# Side-chain changes at the interface of a minibinder and a NUDIX hydrolase

The target was a NUDIX family hydrolase, or possibly one domain of it. Its binding site spanned strands, loops and part of a helix, with aromatic side chains set among acidic and basic ones.

Target sequence: MREEVSAGGVVLFGNAVLLLRKFNGDWVLPKGKVEVGENKEDAALREVLEETGVKADILKYLGEIHYTFKENWDENRAVHKTVFWYLMQARSMDTIPQKEEGFIDAKFVHLDRVVDLARYDDEKEIIKVALDEIKKRLKKN

Starting 76-residue minibinder: DDDIKKKVYKSTMRLLLLIDENKFSSETVELIVDFANSLLEKYGLEPLKVSIYEDDKGVKVDYTEFAEKFDKLFGR

Computed backbone of the complex, before any changes:
Amino acid sequence: MREEVSAGGVVLFGNAVLLLRKFNGDWVLPKGKVEVGENKEDAALREVLEETGVKADILKYLGEIHYTFKENWDENRAVHKTVFWYLMQARSMDTIPQKEEGFIDAKFVHLDRVVDLARYDDEKEIIKVALDEIKKRLKKN
Amino acid sequence: DDDIKKKVYKSTMRLLLLIDENKFSSETVELIVDFANSLLEKYGLEPLKVSIYEDDKGVKVDYTEFAEKFDKLFGR
Repeated sequence: MREEVSAGGVVLFGNAVLLLRKFNGDWVLPKGKVEVGENKEDAALREVLEETGVKADILKYLGEIHYTFKENWDENRAVHKTVFWYLMQARSMDTIPQKEEGFIDAKFVHLDRVVDLARYDDEKEIIKVALDEIKKRLKKN
Repeated sequence: DDDIKKKVYKSTMRLLLLIDENKFSSETVELIVDFANSLLEKYGLEPLKVSIYEDDKGVKVDYTEFAEKFDKLFGR
């Protein structure tokens, strides 16, 4: 089984989190492969920019998720994927979804709805970790 | 190899998006689809099964089935 490492972000602007919409209608967090010689933080920022057009700054590491998927037409090929997640602050709300990569929309979704809207349970959990971190930061002030 | 097949799929998606973003004649749309199908077939991929139709915004292609295959192929 082949191993892949990816990095991505829970990207904030105001009271909203950035999600991407796939052709099938699913909403997902932005992420992509870490390139040879690239550190995970730089990969996360680059992939957020490439997939969504959003420039952001990293606030904190949130954790990692693991899953397996079948990558090709031959059902005998499986990939184990690890995704490193970072909390980020967007510099603006302007988005340009990367349609040739399968993303038909990019939208900042209000904190009250983002967990429900996100497609995958593991990504919902990372979003919840991000929301808890935001609450902690507000209380320290 | 799998890399070239993925690139052909992504290129096909770009061509279909081009049709949506422009006002081409039905003749031009048919040429674009024929070209995409030639590439798909060269690399052992199923040709597009699409419906060409016209609405108020011009000549369009229904590529819903291809888009679903695209999402399935490229996974999570």

Nothing was measured in a laboratory; every structure and outcome was computed. Each trial made substitutions in the baseline, the best binder up to that point, and only improvements were carried forward.

In the starting model, the binder's first helix touched target Trp73 and the target loop from Lys99 to Glu101. Its third helix met target Phe23, Asn24 and Trp73, and its terminal Arg76 reached target Asp122 and Glu123.

## The contact helices and the target's loops

In trial 1, adding Leu17Asn to the binder left predicted binding about the same. Leu17, on the binder's first helix, had rested against target Lys99. Asparagine kept that contact and hydrogen-bonded to the lysine's backbone, but losses elsewhere, including the salt bridge from binder Lys6 to target Glu71, may have offset any benefit.

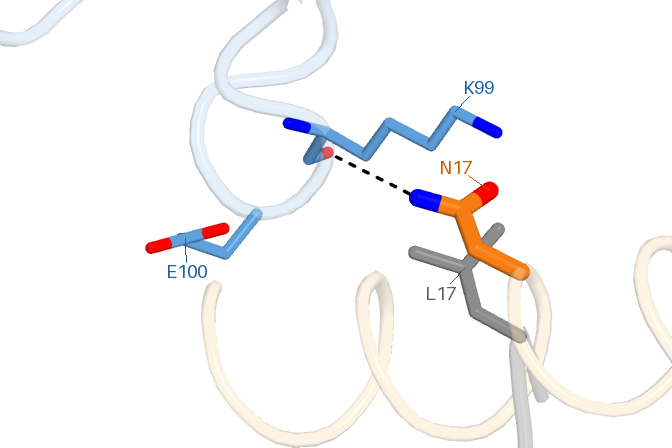
Leu17Asn beside target Lys99 and Glu100, with the old side chain in gray, the new one in orange and target residues in blue. Only one of the repeated predictions is pictured each time, with dashes for its possible hydrogen bonds; some don't hold up in repeat predictions, and the text doesn't count them.

Trial 2 introduced Asp2Tyr, Ala67Ile, Leu73Phe and Arg76Asn. The computed outcome for binding was essentially no change. In the baseline, binder Asp2 hydrogen-bonded to target Asn72, binder Ala67 and Leu73 touched target Phe23 and Trp73 respectively, and binder Arg76 paired with target Asp122 and Glu123. The variant could not be placed reliably, so contacts did not explain this tolerance.

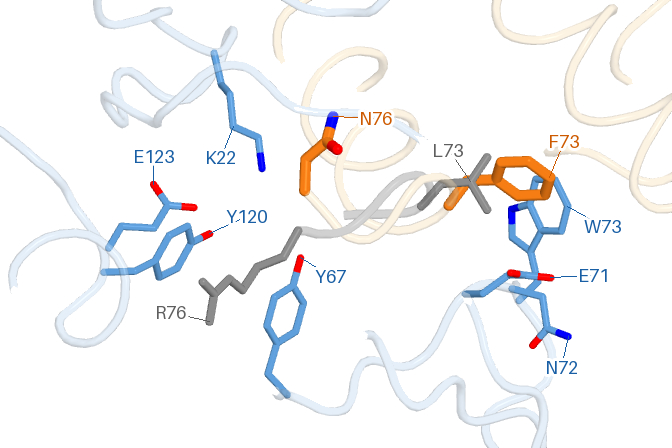
Arg76Asn and Leu73Phe, overlaid on the baseline pose, near target Tyr67, Trp73, Tyr120 and Glu123.

Lys5Ile, Tyr9Lys, Arg14His and Arg76Ile, in trial 3, were predicted to make the binder stick less tightly. Binder Lys5 had no stable partner, but binder Tyr9 had lain against target Trp73, and both arginines had formed salt bridges, binder Arg14 with target Glu100. The new pose was uncertain. Lost aromatic packing or charge pairing may have contributed, although trial 2 had removed binder Arg76 at no net cost.

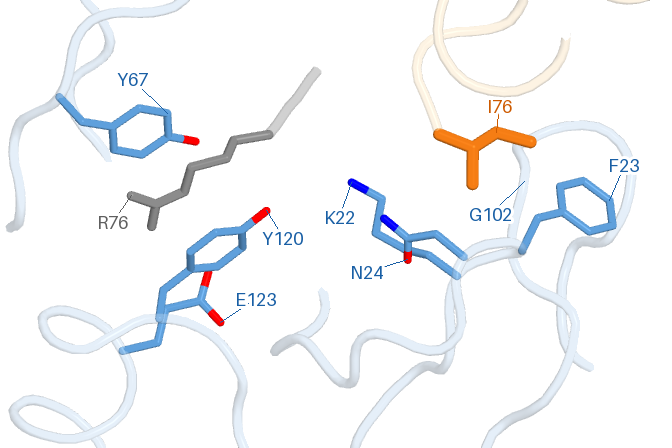
Arg76Ile, overlaid on the baseline pose, near target Lys22, Tyr67, Tyr120 and Glu123.

Adding Glu30Ile and Leu73Ile in trial 4 was expected to make little difference to binding. Glu30, on the binder's second helix, had no lasting target contact, while binder Leu73 lay against target Trp73. Isoleucine plausibly supplied similar hydrophobic bulk, but no dependable pose confirmed this.

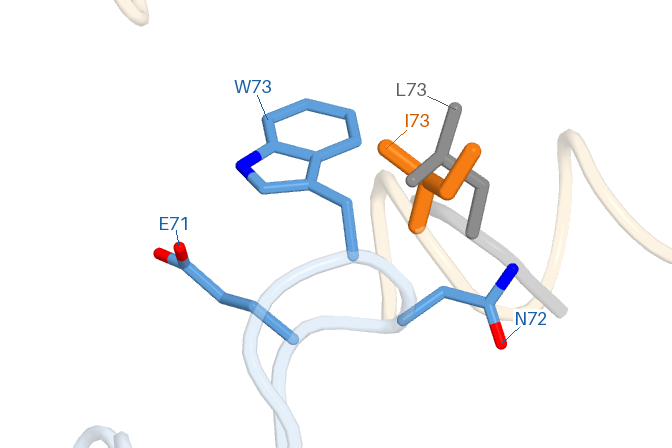
Leu73Ile beside target Glu71, Asn72 and Trp73.

Trial 5 introduced Leu17Val and Lys72Asp. The predicted outcome for binding was an improvement. Binder Val17 touched target Glu100 as well as Lys99, while binder position 72 exchanged a glancing contact with target Lys70 for one with Asn72. Binder Asp2, Lys6 and Phe74 also gathered against target Trp73, although binder Arg14 lost its salt bridge. The gain may have reflected this broader repacking, and both substitutions entered the baseline.

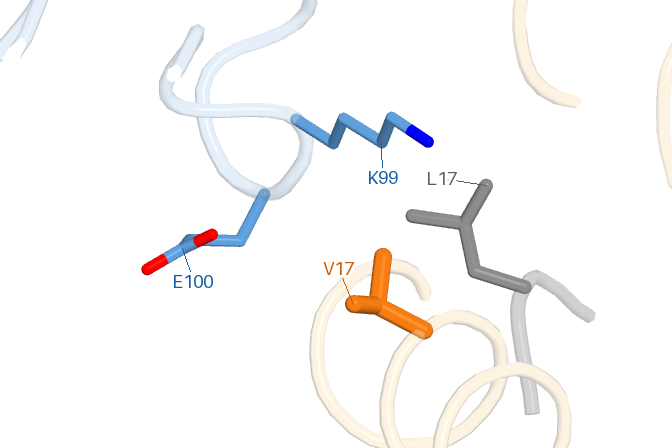
Leu17Val beside target Lys99 and Glu100.

In trial 6, Lys10Ile and Leu73Ala made the modelled binder hold the target less tightly. Binder Lys10 had formed a salt bridge with target Glu101, and binder Leu73 had met target Trp73 through packing and a backbone hydrogen bond. The variant's placement was unresolved, but losing either the charge or the hydrophobic bulk could have explained the decline.

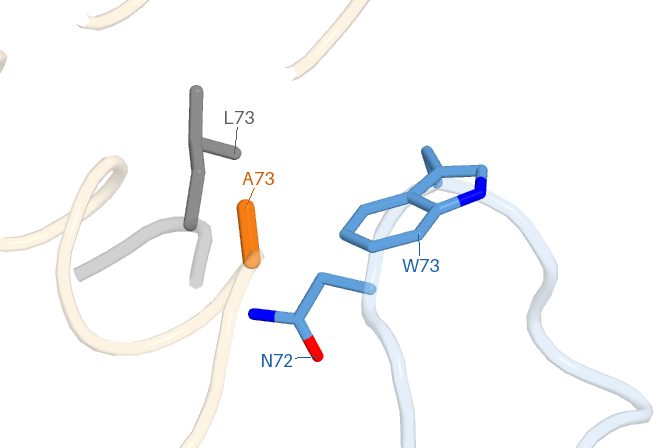
Leu73Ala beside target Asn72 and Trp73.

Adding Asp2Leu and Phe70Asn in trial 7 left computed binding roughly unchanged. Binder position 2 shifted from target Trp73 to Glu71, and binder position 70 lost its packing against target Glu101 and Gly102. The first helix also lost other contacts with target Trp73. Gains elsewhere, including a salt bridge from binder Asp71 to target Lys22, may have compensated.

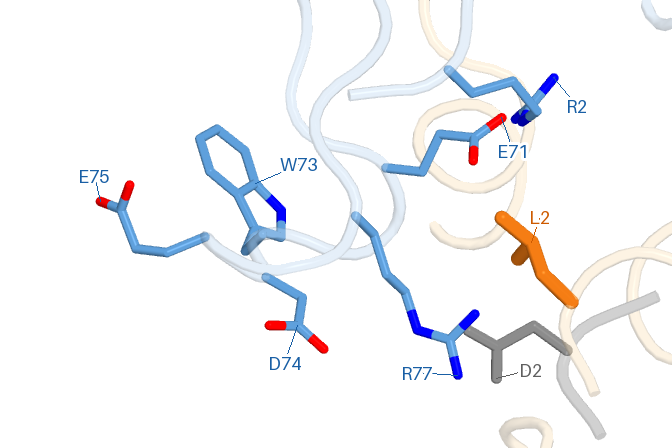
Asp2Leu near target Glu71, Trp73 and Asp74.

## The target's Phe23 loop and the binder's tail

Trial 8 made a single substitution, Asp71Asn. The predicted outcome for binding was a large improvement. Asp71, on the binder's third helix, had hydrogen-bonded to the backbone of target Phe23 and Asn24. Asparagine retained those bonds and added both packing and a hydrogen bond to the backbone of target Gly102. Unlike a charged carboxylate, its amide can donate hydrogen bonds as well as accept them, which probably suited a position between two stretches of target backbone. The substitution joined the baseline.

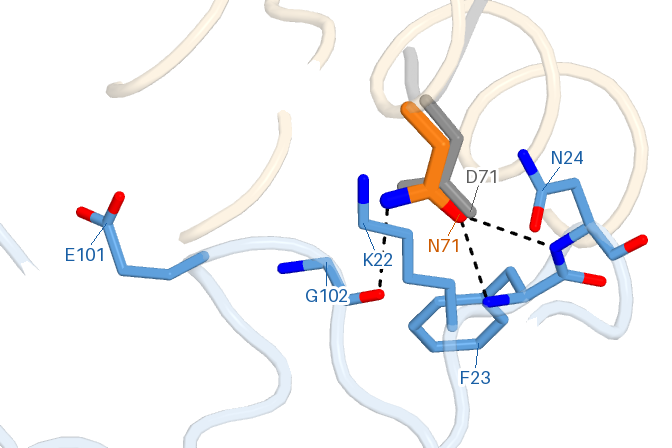
Asp71Asn among target Lys22, Phe23, Asn24, Glu101 and Gly102.

Asn71Asp and Gly75Arg, in trial 9, were predicted to make the binder stick far less tightly. No reliable pose emerged. Reversing the previous substitution removed the amide that had reached target Gly102, which was probably enough for a large loss. Binder Gly75 had bonded through its backbone to target Lys22, but the effect of arginine there could not be separated.

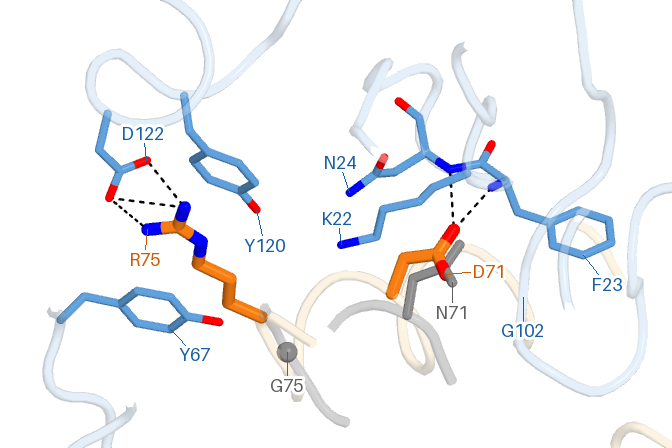
Asn71Asp and Gly75Arg near target Lys22, Phe23, Asn24 and Gly102.

Adding Arg76His in trial 10 weakened predicted binding. Histidine preserved the tail's backbone hydrogen bonds to target Tyr67 and Lys81 and its packing against target Tyr67 and Tyr120. It even gained hydrogen bonds to target Lys31 and Asp122, but the salt bridges to target Asp122 and Glu123 disappeared. This acidic patch apparently suited the long, charged arginine better than the shorter, mostly neutral histidine.

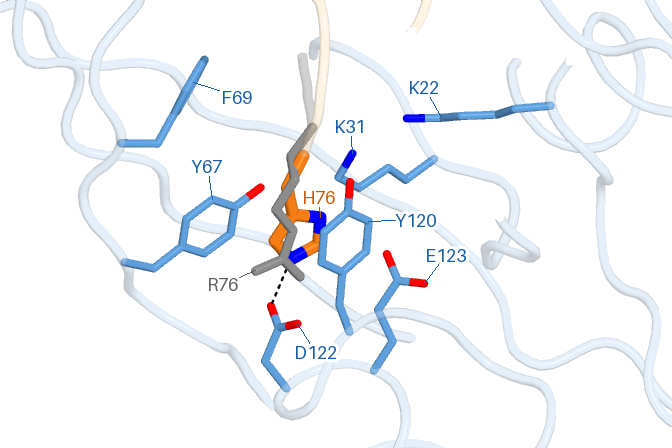
Arg76His near target Lys31, Tyr67, Tyr120, Asp122 and Glu123.

## Around target Trp73, Phe23 and Glu100

Trial 11 introduced Asp2Ile and Glu68Lys. The computed outcome for binding was an improvement. Binder Asp2 had sat near the similarly charged target Asp74, whereas isoleucine settled against target Trp73. Binder Lys68 touched target Phe23 and Asn24, as the glutamate had. Exchanging repulsion for hydrophobic contact was a plausible explanation, though neither substitution was tested alone. Both were carried forward.

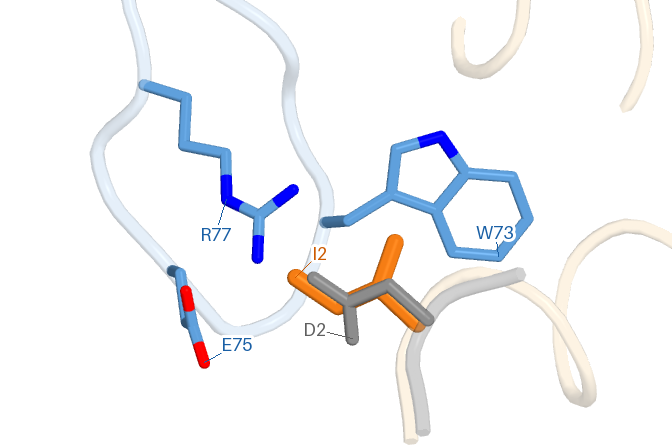
Asp2Ile near target Trp73, Glu75 and Arg77.

In trial 12, Met13Gln, Ala67Phe, Asn71Leu and Leu73Gly made the modelled binder hold the target much less tightly. Binder Met13 and Ala67 had both touched target Phe23, and the variant had no trustworthy pose. A leucine side chain could not reproduce the hydrogen bonds of binder Asn71, and glycine left no side chain at binder position 73 to meet target Trp73. Either loss could have contributed, as could crowding by the new phenylalanine.

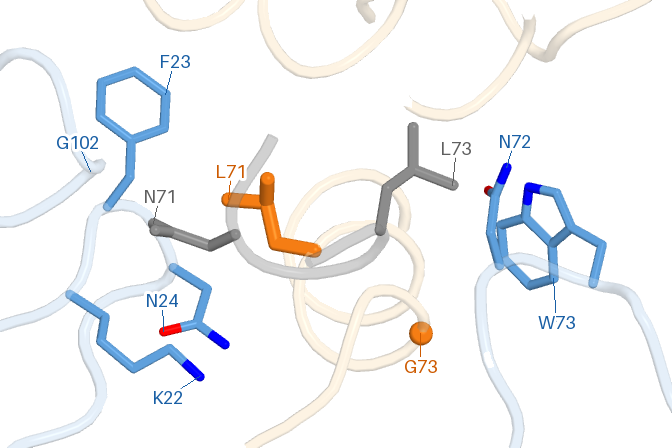
Asn71Leu and Leu73Gly near target Phe23, Asn24, Trp73 and Gly102.

Adding Ser11Glu, Glu21Arg, Thr64Ile and Ala67Gly in trial 13 tightened predicted binding. Glu21, in a binder loop, had only grazed target Lys99, whereas arginine formed a salt bridge with target Glu100. Binder Ile64 gained contact with target Phe23 as binder positions 13 and 67 largely gave it up, and binder position 11 still had no steady partner. The new charge pair and repacking may both have helped. All four substitutions entered the baseline.

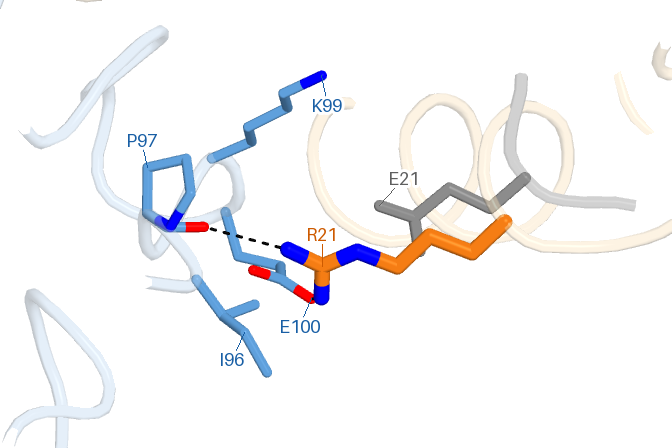
Glu21Arg near target Ile96, Pro97, Lys99 and Glu100.

Trial 14 introduced Ile2Asn, Tyr9Phe, Arg21Asn and Leu73Ile. The expected outcome for binding was little or no change. Binder positions 2, 9 and 73 all stayed against target Trp73, suggesting that its ring accepted varied neighbors. The salt bridge from binder position 21 to target Glu100 was lost, so it appeared dispensable in this combination.

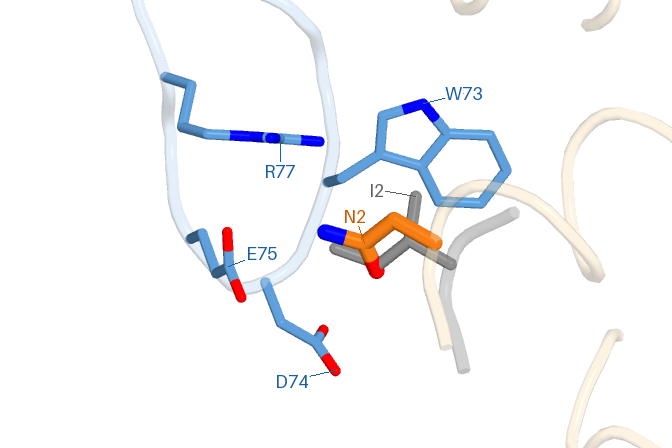
Ile2Asn near target Trp73, Asp74, Glu75 and Arg77.

Lys5Tyr, Arg14Lys, Leu73Lys and Arg76Tyr, in trial 15, were predicted to make the binder stick far less tightly. Binder Lys5 had paired with target Asp74, and binder Arg14 had touched target Glu100. The variant's position could not be established. Likely liabilities were the tyrosines, which could not form the earlier salt bridges, and the charge replacing leucine beside target Trp73.

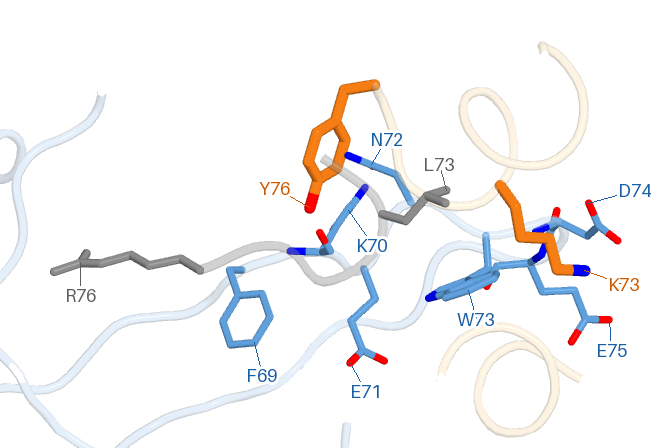
Arg76Tyr and Leu73Lys, overlaid on the baseline pose, near target Phe69, Asn72, Trp73 and Asp74.

## The binder's second helix and its contact face

Adding Ser26Glu and Asn37Tyr in trial 16 left computed binding about the same. Both positions lay on the binder's second helix and had no persistent target contact before or after, which probably explained the tolerance.

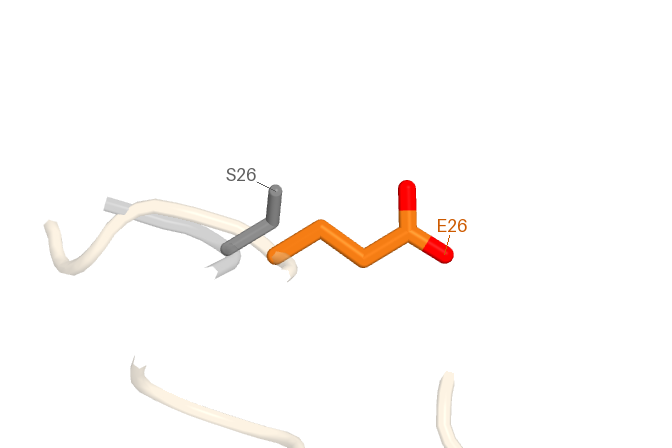
Ser26Glu, with no target residue close enough to be drawn.

Trial 17 introduced Ile2Met and Asn71Ser. The predicted outcome for binding was a steep decline. Binder Ile2 had rested on target Trp73, while binder Asn71 linked the backbones of target Phe23, Asn24 and Gly102. Serine may have been too short to span them. The earlier tolerance at binder position 2 pointed toward that explanation, but the pose was uncertain and neither substitution was isolated.

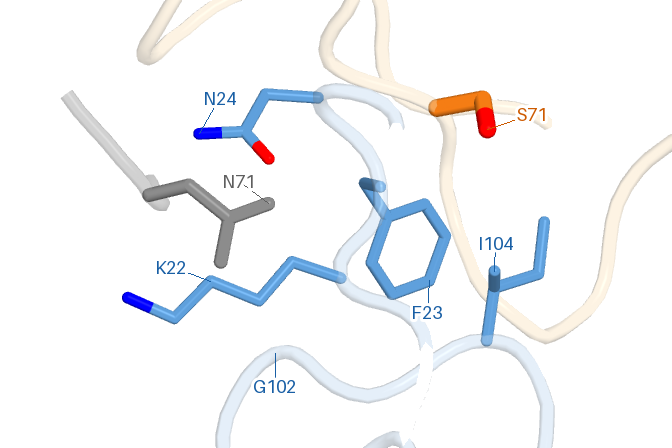
Asn71Ser, overlaid on the baseline pose, near target Phe23, Asn24 and Gly102.

## The interface as a whole

The best design came from trial 13. It carried Asp2Ile, Ser11Glu, Leu17Val, Glu21Arg, Thr64Ile, Ala67Gly, Glu68Lys, Asp71Asn and Lys72Asp. Its interface was modelled with confidence, and its predicted binding was far better than the starting design's.

Final sequence: DIDIKKKVYKETMRLLVLIDRNKFSSETVELIVDFANSLLEKYGLEPLKVSIYEDDKGVKVDYIEFGKKFNDLFGR

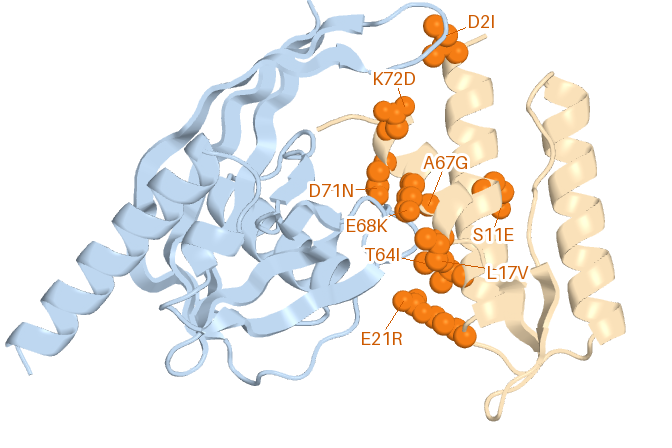
The final complex, with the target in pale blue, the binder in pale orange and side chains that differ from the start as orange spheres.

The predictions most clearly favored asparagine at binder position 71, bonding to the backbone of target Phe23, Asn24 and Gly102, and arginine at binder position 76, facing target Asp122 and Glu123. Single substitutions supported both preferences.

Evidence for the other positions came from contacts and combined substitutions. Around target Trp73, the predictions favored leucine or isoleucine at binder position 73, an aromatic ring at 9 and an uncharged residue at 2. Along target Lys99 to Glu101, they favored designs with binder Lys10, Arg14 and Val17. In the best design, binder Tyr63, Ile64 and Lys68 covered target Phe23.

The choices to avoid, by the same predictions, were aspartate at binder position 71 and histidine at 76. Less certainly, they included leucine or serine at binder position 71, a very small or charged residue at 73, and the removal of positive charges facing the target's acidic residues.